# Redesigning a minibinder for an Emiliania huxleyi pherophorin domain-containing protein

The surface this binder covers is made mostly of loops, where exposed hydrophobic side chains lie beside backbone groups and polar residues. It belongs to a pherophorin domain-containing protein from Emiliania huxleyi, and the 69-residue minibinder meets it with two helices.

Target sequence: MLALATASSAWWFPSGASTRDATVDGIDLACPDTSAPFGLACGMKVVATAKASCSDVLEEMHARVDGQADGSWHDPHNRGTYAVQKYGGSFSTSRLTGDGKFTDKQLFTLTRTGSGSCQIQACSRSQVPSGLDAGTNYCNLKMLFCGSHDCAGGRCCKPLKHDFTTAGEQTEKFMQSSVDLGACLKV

Starting binder: GPEKDVKAFLDAYDIFINGFLEKVDILSEKDRKEFLDKLEKIVKTFKKDYKKNLSKEDIKKLEKVKSLR

Predicted structure:
């Protein structure tokens, strides 16, 4: 059981040189570990460029998570609970689902791409096998950095300290249906 | 050991197949294709790595992903 969990994690992040088609076509970025056997858990990778410095992006993400305690912020998807963690990257979180049944893990890596410009590489992983996720791992990521003008219309995100837009979004999903940002905003 | 590995993989594979079947009617063609492509690649790698620990019955079960296309 022990070493095999490590080997199964390599499965999701295309292991084996000759079968790395997903790596060639997929986004190569850091993800948190999963406790699911063989790494067989739903996941989502998001890459986008924020029109803000990486320090502003990081400060806004912290503000959202911190805001849960006094009610100045809540997870608009389904009132899940984020906690800051130390999984690596620039910022890491866990998120307990609103029903209290599942914990997902997130890892964000921020890279300066110019003055007032920050690339966000984000990955969220489920911790148990679940078949096909209805977009939760995408929402886990976007709720922490989406801006008030990132929606096509209607309800949108409510930044606390820094309102910035993101551009050039690319996603790669693992065992998960597609979802857009608007579909995340339910509560 | 390798016997426990095979059991764990087959159990997780069943969960993924059942989850797919539960939602197949509401998935886009693109999402269905992407799911099956990724699962098939994982199965291919697992079969290669565990070749000597997989029975003919195990291999037949793992080939089910191809029938769902």
């Amino acid at each position: 059981m022990l070493a095999l969990a490590t080997a199964s994690s390599a499965w999701w992040f295309p292991s084996g040189a000759s079968t790395r088609d997903a790596t060639v076509d997929g986004i190569d970025l850091a993800c948190p570990d999963t406790s699911a056997p063989f790494g067989l858990a739903c996941g989502m990778k998001v890459v986008a460029t924020a029109k803000a410095s990486c320090s502003d992006v990081l400060e806004e993400m912290h503000a959202r998570v911190d805001g849960q305690a006094d009610g100045s912020w809540h997870d608009p998807h389904n009132r899940g609970t984020y906690a800051v963690q130390k999984y690596g990257g620039s910022f890491s979180t866990s998120r307990l689902t609103g029903d209290g049944k599942f914990t997902d893990k997130q890892l964000f890596t921020l890279t300066r791409t110019g003055s007032g410009s920050c690339q966000i590489q984000a990955c969220s992983r489920s911790q148990v096998p679940s078949g096909l996720d209805a977009g939760t791992n995408y929402c886990n990521l976007k709720m922490l950095f989406c801006g008030s003008h990132d929606c096509a219309g209607g309800r949108c995100c409510k930044p606390l300290k820094h309102d910035f837009t993101t551009a050039g979004e690319q996603t790669e999903k693992f065992m998960q249906s597609s979802v857009d940002l608007g579909a995340c905003l339910k509560v | 050991g390798p016997e426990k590995d095979v059991k764990a993989f087959l159990d997780a594979y069943d969960i993924f197949i059942n989850g797919f079947l539960e939602k197949v009617d509401i998935l886009s063609e693109k999402d269905r294709k992407e799911f099956l492509d990724k699962l098939e690649k994982i199965v291919k790698t697992f079969k290669k790595d565990y070749k000597k620990n997989l029975s003919k019955e195990d291999i037949k079960k793992l080939e089910k992903v191809k029938s769902l296309r």

All structures and outcomes here come from computational prediction, with nothing measured in a lab. Each trial makes substitutions in the running best, initially the starting binder, and is compared with it.

1. What does Phe9→Leu/Phe35→Met/Asp49→Glu do? Result: The design ranks worse and is set aside. In the starting binder, Phe9 on helix 1 rests against target Phe38 and Leu40, Phe35 on helix 2 meets target Leu132 and Met175, and Asp49 has no lasting contact. The variant cannot be placed reliably, so lost aromatic packing is only a possible cause.

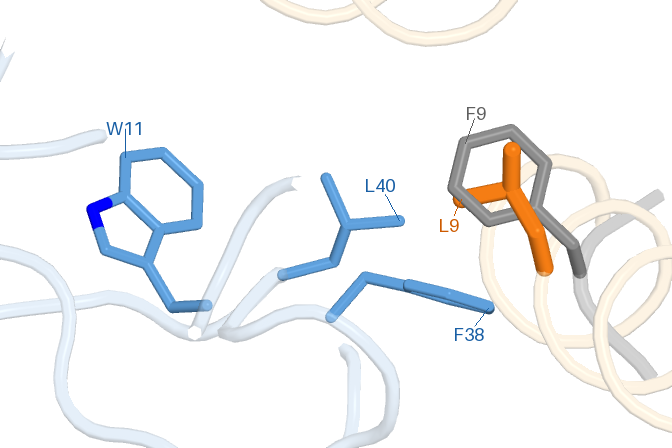
Phe9→Leu, with the old side chain in gray, the new in orange, and target Trp11, Phe38 and Leu40 in blue. The close-ups each come from a single predicted structure, whose polar contacts are dashed; a bond that most other predictions lack is treated as absent in the text.

2. How does Phe16→Leu/Gly19→Gln/Glu34→Asp fare? Result: A predicted gain makes this the running best. On helix 1, Leu16 keeps target Leu40 and Pro129, adds Ser130, and gives up Ala41, Gly131 and Met175. Where glycine hardly reached, Gln19 meets target Ser130 and hydrogen-bonds to the Gly131 backbone. On helix 2, Asp34 loses the salt bridge to target Lys173. The binder also shifts, and its Asp31 gains a hydrogen bond to target Gln176. No single substitution can take the credit.

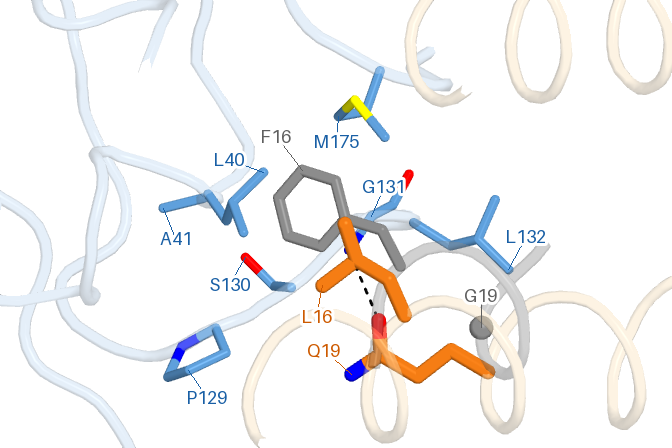
Phe16→Leu/Gly19→Gln beside target Leu40, Pro129, Ser130 and Gly131.

3. What about Asp5→Ile, early in helix 1? Result: Predicted binding is weaker. Both side chains lie against target Phe38, so the contacts do not explain the difference.

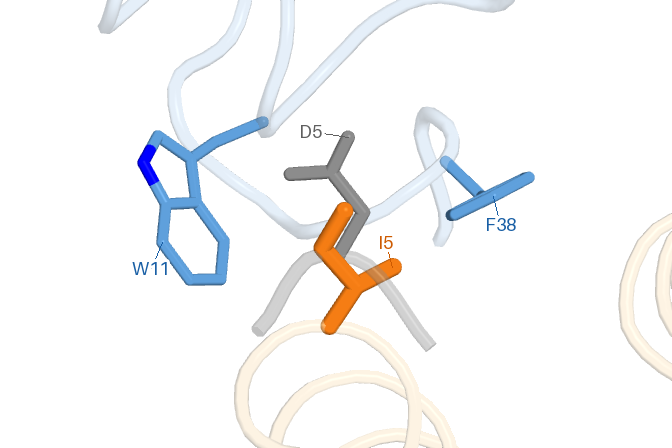
Asp5→Ile near target Trp11 and Phe38.

4. What comes of Ala12→His/Leu16→Ser/Asp49→Tyr? Result: The predicted loss is large. Binder Ala12 and Leu16 had both covered target Leu40 and Pro129, while Asp49 had no stable partner. No dependable complex emerges, though crowding at 12 and lost hydrophobic surface at 16 are plausible causes.

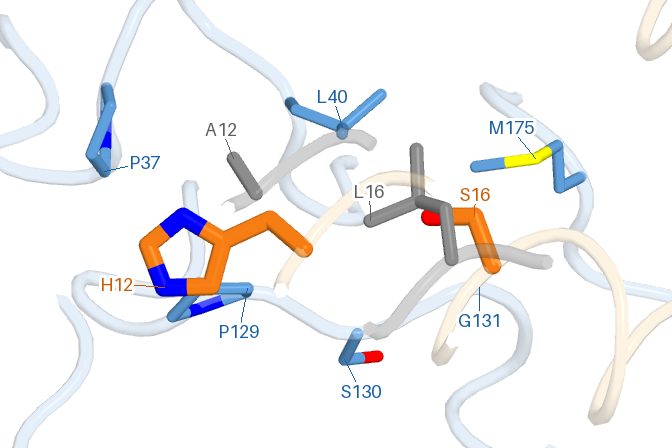
Ala12→His/Leu16→Ser with target Pro37, Leu40, Pro129 and Ser130.

5. What does Leu16→Ser do alone? Result: The modelled interaction gets much weaker. Serine hydrogen-bonds to the backbone of target Ser130 but gives up leucine's packing, and binder Leu27 and Phe35 lose target Leu132. One hydrogen bond apparently cannot replace this nonpolar contact.

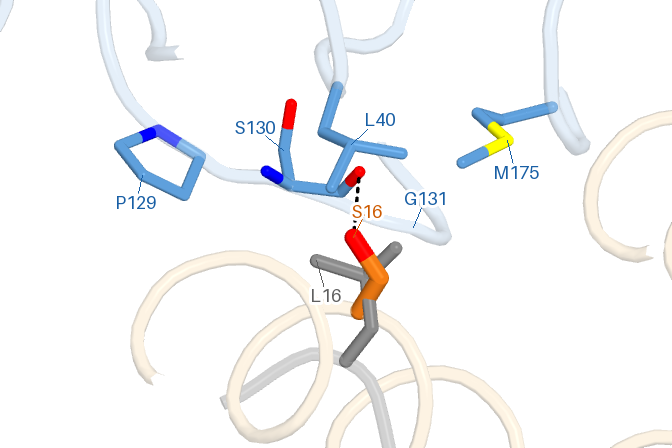
Leu16→Ser among target Leu40, Pro129 and Ser130.

6. Does Phe9→Tyr change anything? Result: The ranking is about level, and Phe9 stays. Tyrosine keeps a ring against target Phe38 and Leu40, and its hydroxyl seems to be tolerated.

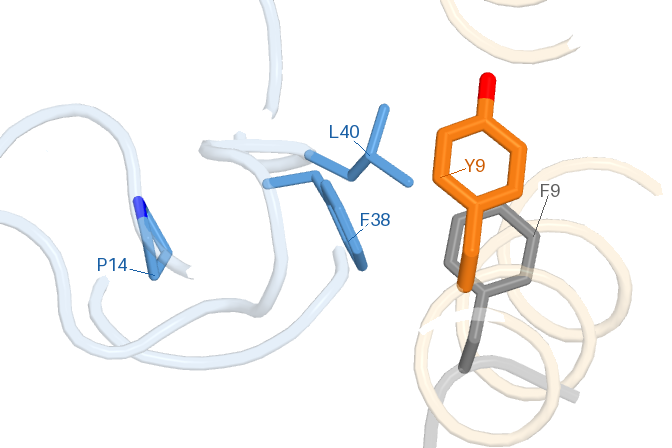
Phe9→Tyr beside target Pro14, Phe38 and Leu40.

7. How does Gln19→Phe compare? Result: It ranks far worse. Glutamine had touched target Ser130 and bonded to the Gly131 backbone. Phenylalanine cannot make that hydrogen bond and may be too bulky, but the variant's placement is too uncertain to tell.

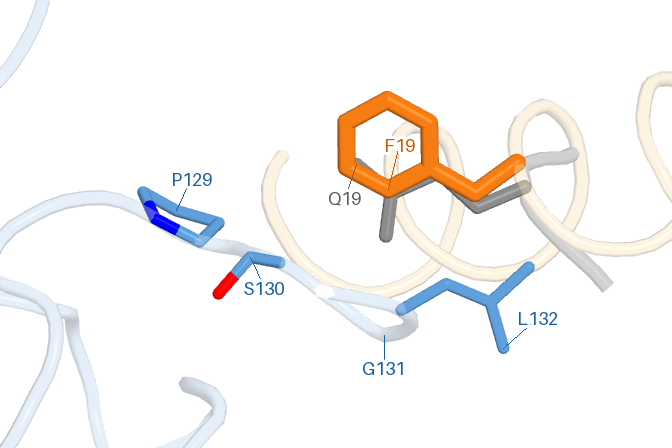
Phe19 replacing Gln19 by the target loop from Pro129 to Leu132.

8. What happens with Phe9→Leu by itself? Result: There is a predicted loss. Leucine still reaches target Phe38 and Leu40, but perhaps covers them less fully than a flat aromatic ring.

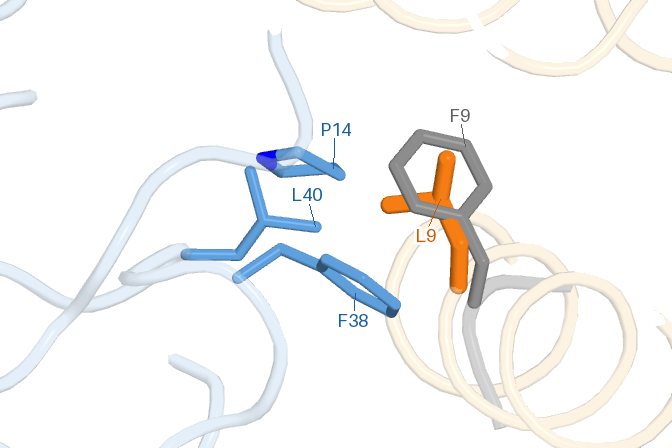
Phe9→Leu with target Pro14, Phe38 and Leu40.

9. What is the effect of Ala12→Phe? Result: Predicted binding is far weaker. Alanine's methyl group sits against target Leu40 and Pro129, and the variant finds no convincing arrangement on the target. There is probably no room for a ring.

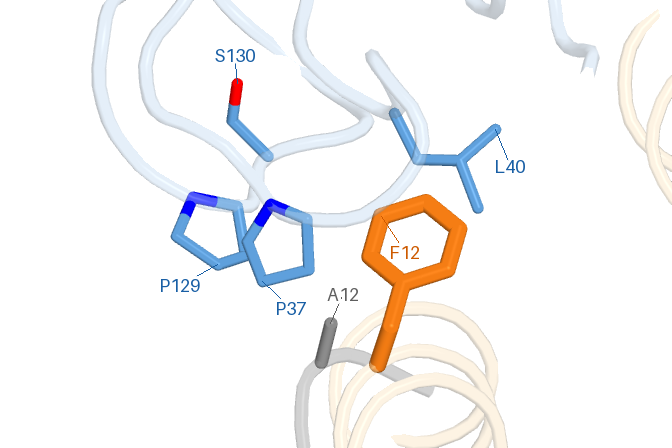
Ala12→Phe near target Pro37, Leu40 and Pro129.

10. Where does Leu16→Phe/Leu39→Ile/Ile42→Leu land? Result: It ranks worse. Phe16 gains target Gly131 and Met175 but loses Pro129. On helix 2, position 39 only grazes target Met175 either way, while Leu42 keeps target Leu40 and trades Phe174 for Trp12 and Phe13. Binder Gln19 picks up target Leu132 as binder Leu27 loses it. These mixed changes single out no cause.

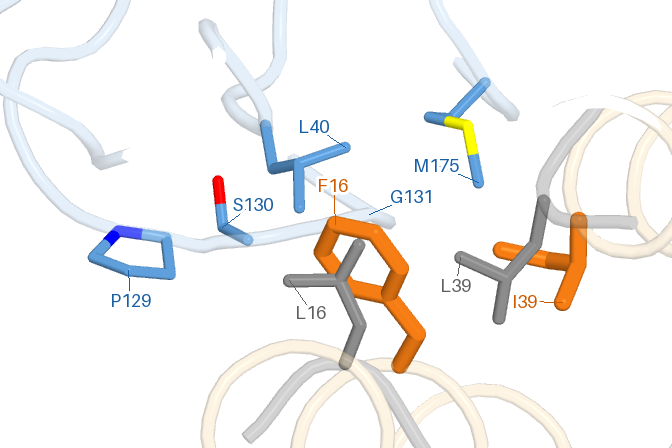
Leu16→Phe/Leu39→Ile with target Leu40, Pro129, Gly131 and Met175.

11. What follows from Asp34→Glu, a return to the starting residue? Result: The modelled interaction gets much stronger, giving a new running best. Aspartate scarcely reached target Lys173, whereas glutamate forms a salt bridge with it and also touches Gln176. Binder Gln19 adds a hydrogen bond to the backbone of target Pro129. The charge is unchanged, so the reach of one extra methylene is the likely reason.

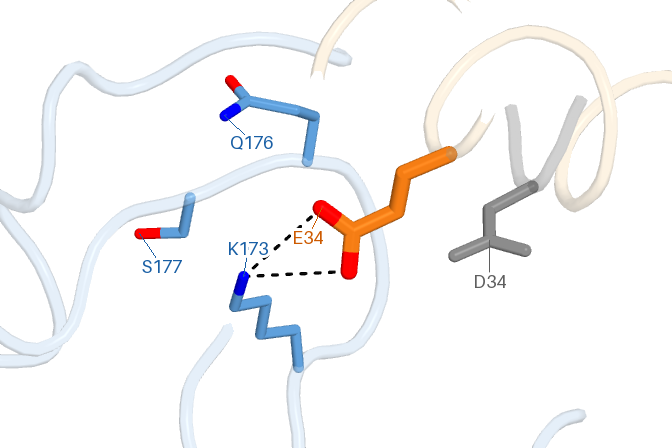
Asp34→Glu beside target Lys173, Gln176 and Ser177.

12. How does Asp5→Tyr/Tyr13→Met/Glu34→Met perform? Result: It brings a large predicted loss. Tyr5 stays on target Phe38, Met13 loses a marginal contact with target Leu40, and uncharged Met34 only brushes target Lys173. The missing salt bridge fits the previous trial, though the other substitutions may contribute.

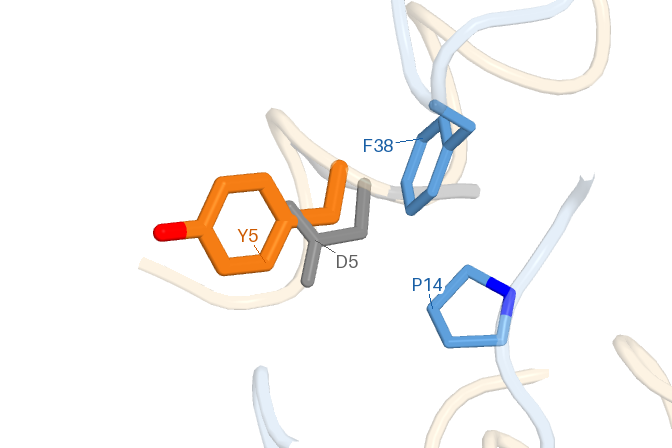
Asp5→Tyr near target Pro14 and Phe38.

13. What does Ile42→Pro do within helix 2? Result: Predicted binding is stronger, and proline is carried forward. Isoleucine touched target Trp12 and Leu40 in the preceding running best, and proline keeps only Leu40. Binder Glu34 gains a hydrogen bond to target Gln176, and binder Lys38 settles against target Lys173. Proline often bends or destabilizes helices, so a small adjustment here may favor those contacts.

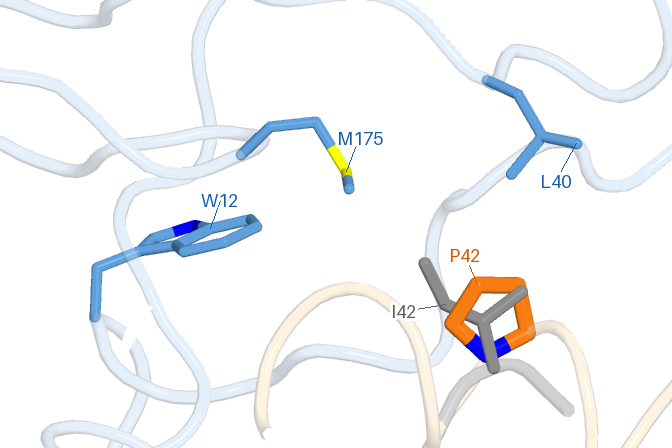
Ile42→Pro with target Trp12, Leu40 and Met175.

14. What about Asp31→Asn? Result: The prediction hardly moves, so Asp31 remains. Both residues touch and hydrogen-bond to target Gln176, which suggests that this contact needs no charge.

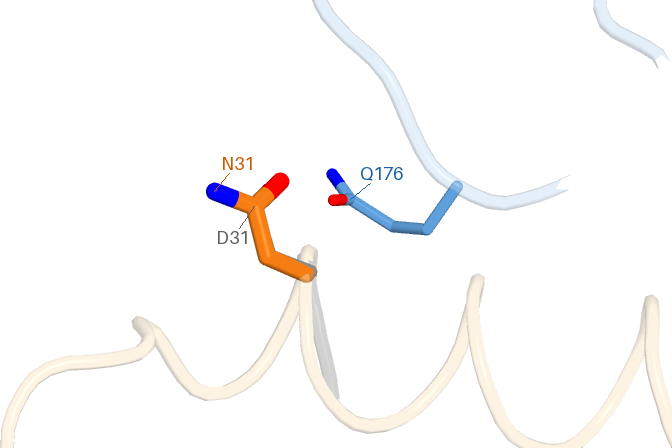
Asp31→Asn beside target Gln176.

15. How does Phe9→Trp/Phe20→Leu/Phe35→Tyr turn out? Result: The design ranks far worse. Trp9 retains target Phe38 and Leu40, Leu20 loses a glancing contact with target Leu132, and Tyr35 adds target Met175 to Gly131, Leu132 and Gln176. Elsewhere, binder Leu16 leaves target Gly131, binder Phe46 leaves target Phe38, and binder Glu34 loses its hydrogen bond to target Gln176. The larger side chains may disturb the fit, but their effects are not separated.

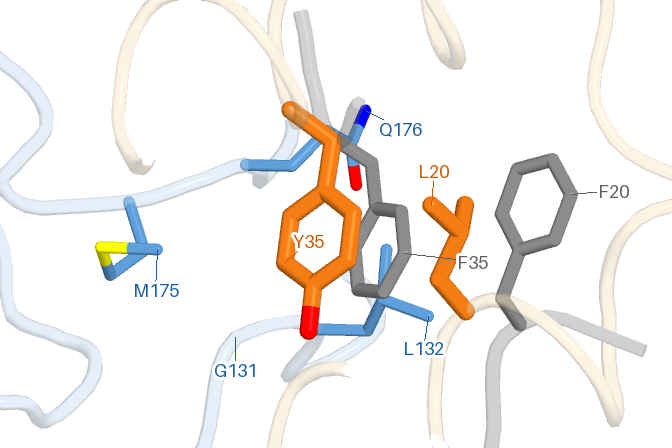
Phe20→Leu/Phe35→Tyr among target Gly131, Leu132, Met175 and Gln176.

16. What does Phe9→Leu do in the current running best? Result: Predicted binding is much weaker. Leucine holds target Phe38 but loses Leu40, which also parts from binder Ala12 and meets binder Tyr13 and Leu16 instead. The hydrogen bond from binder Glu34 to target Gln176 disappears too, suggesting that the ring helps seat the whole binder.

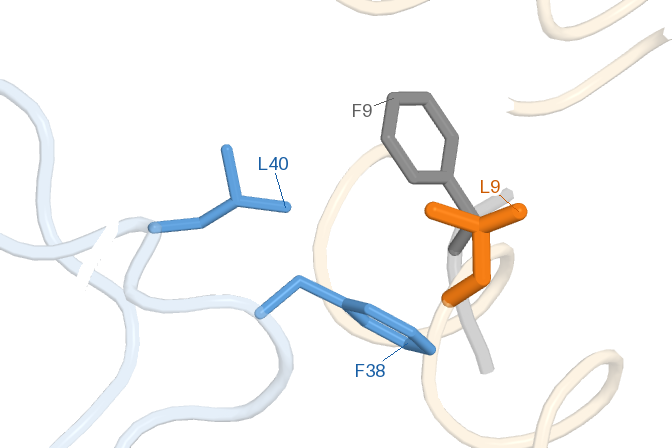
Phe9→Leu next to target Phe38 and Leu40.

17. How does Lys38→Leu, on the binder's helix 2, compare? Result: It ranks about the same and is not kept. Leucine retains target Met175 but loses lysine's packing and backbone hydrogen bond with Lys173. New contacts, from binder Ala12 to target Pro37 and binder Leu16 to target Leu40, may compensate.

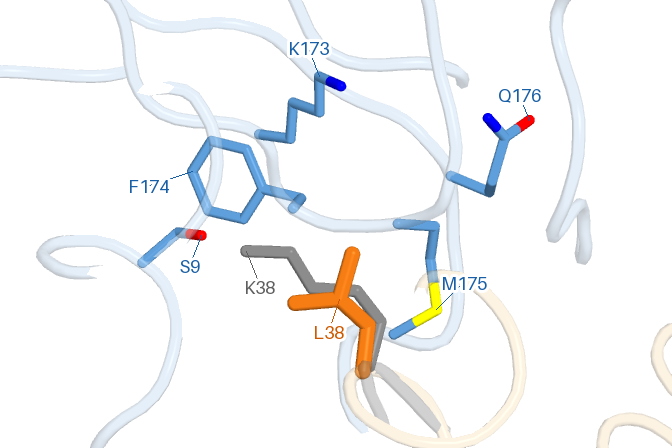
Lys38→Leu near target Lys173, Phe174 and Met175, with the old binder overlaid on the new pose.

18. What happens with Lys38→Tyr? Result: The modelled interaction is essentially unchanged, and lysine stays. Tyrosine lies along target Lys173, Phe174 and Met175 without the backbone hydrogen bond, which again appears dispensable.

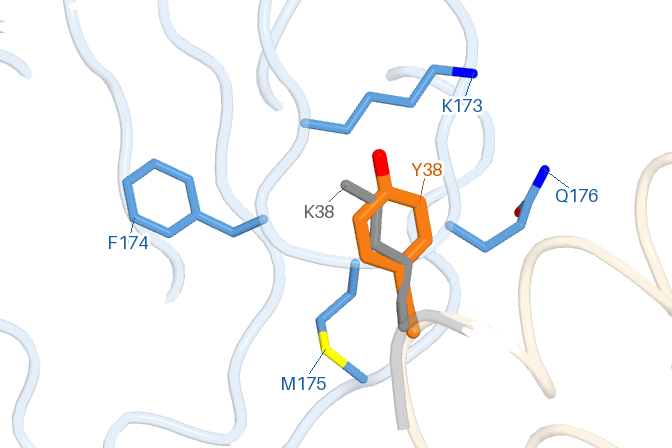
Lys38→Tyr with target Lys173, Phe174, Met175 and Gln176.

The overall best design comes from trial 13 and ranks far better than the start, with a confidently predicted interface. It carries Phe16→Leu/Gly19→Gln/Ile42→Pro, with the original Glu34 restored.

Final binder: GPEKDVKAFLDAYDILINQFLEKVDILSEKDRKEFLDKLEKPVKTFKKDYKKNLSKEDIKKLEKVKSLR

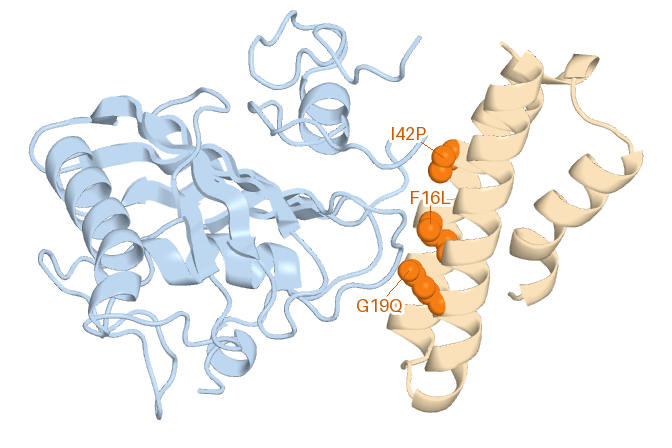
The final complex, with the target in pale blue, the binder in pale orange, and side chains that differ from the start as orange spheres.

On helix 1, the predictions favor closely fitted packing: phenylalanine or tyrosine at 9 against target Phe38 and Leu40, a small alanine at 12 against target Leu40 and Pro129, and leucine at 16 along target Pro129 to Gly131. Glutamine at 19 supplies hydrogen bonds to that loop's backbone.

On helix 2, they favor glutamate at 34, long enough to pair with target Lys173, and proline over isoleucine at 42. Aspartate or asparagine at 31 serves target Gln176, while binder Phe35, never varied alone, covers target Gly131 and Leu132. Binder position 38 accepts lysine, leucine or tyrosine.

The predictions argue against isoleucine at 5, leucine at 9, a bulky ring at 12 or 19, serine at 16 and the shorter acid at 34.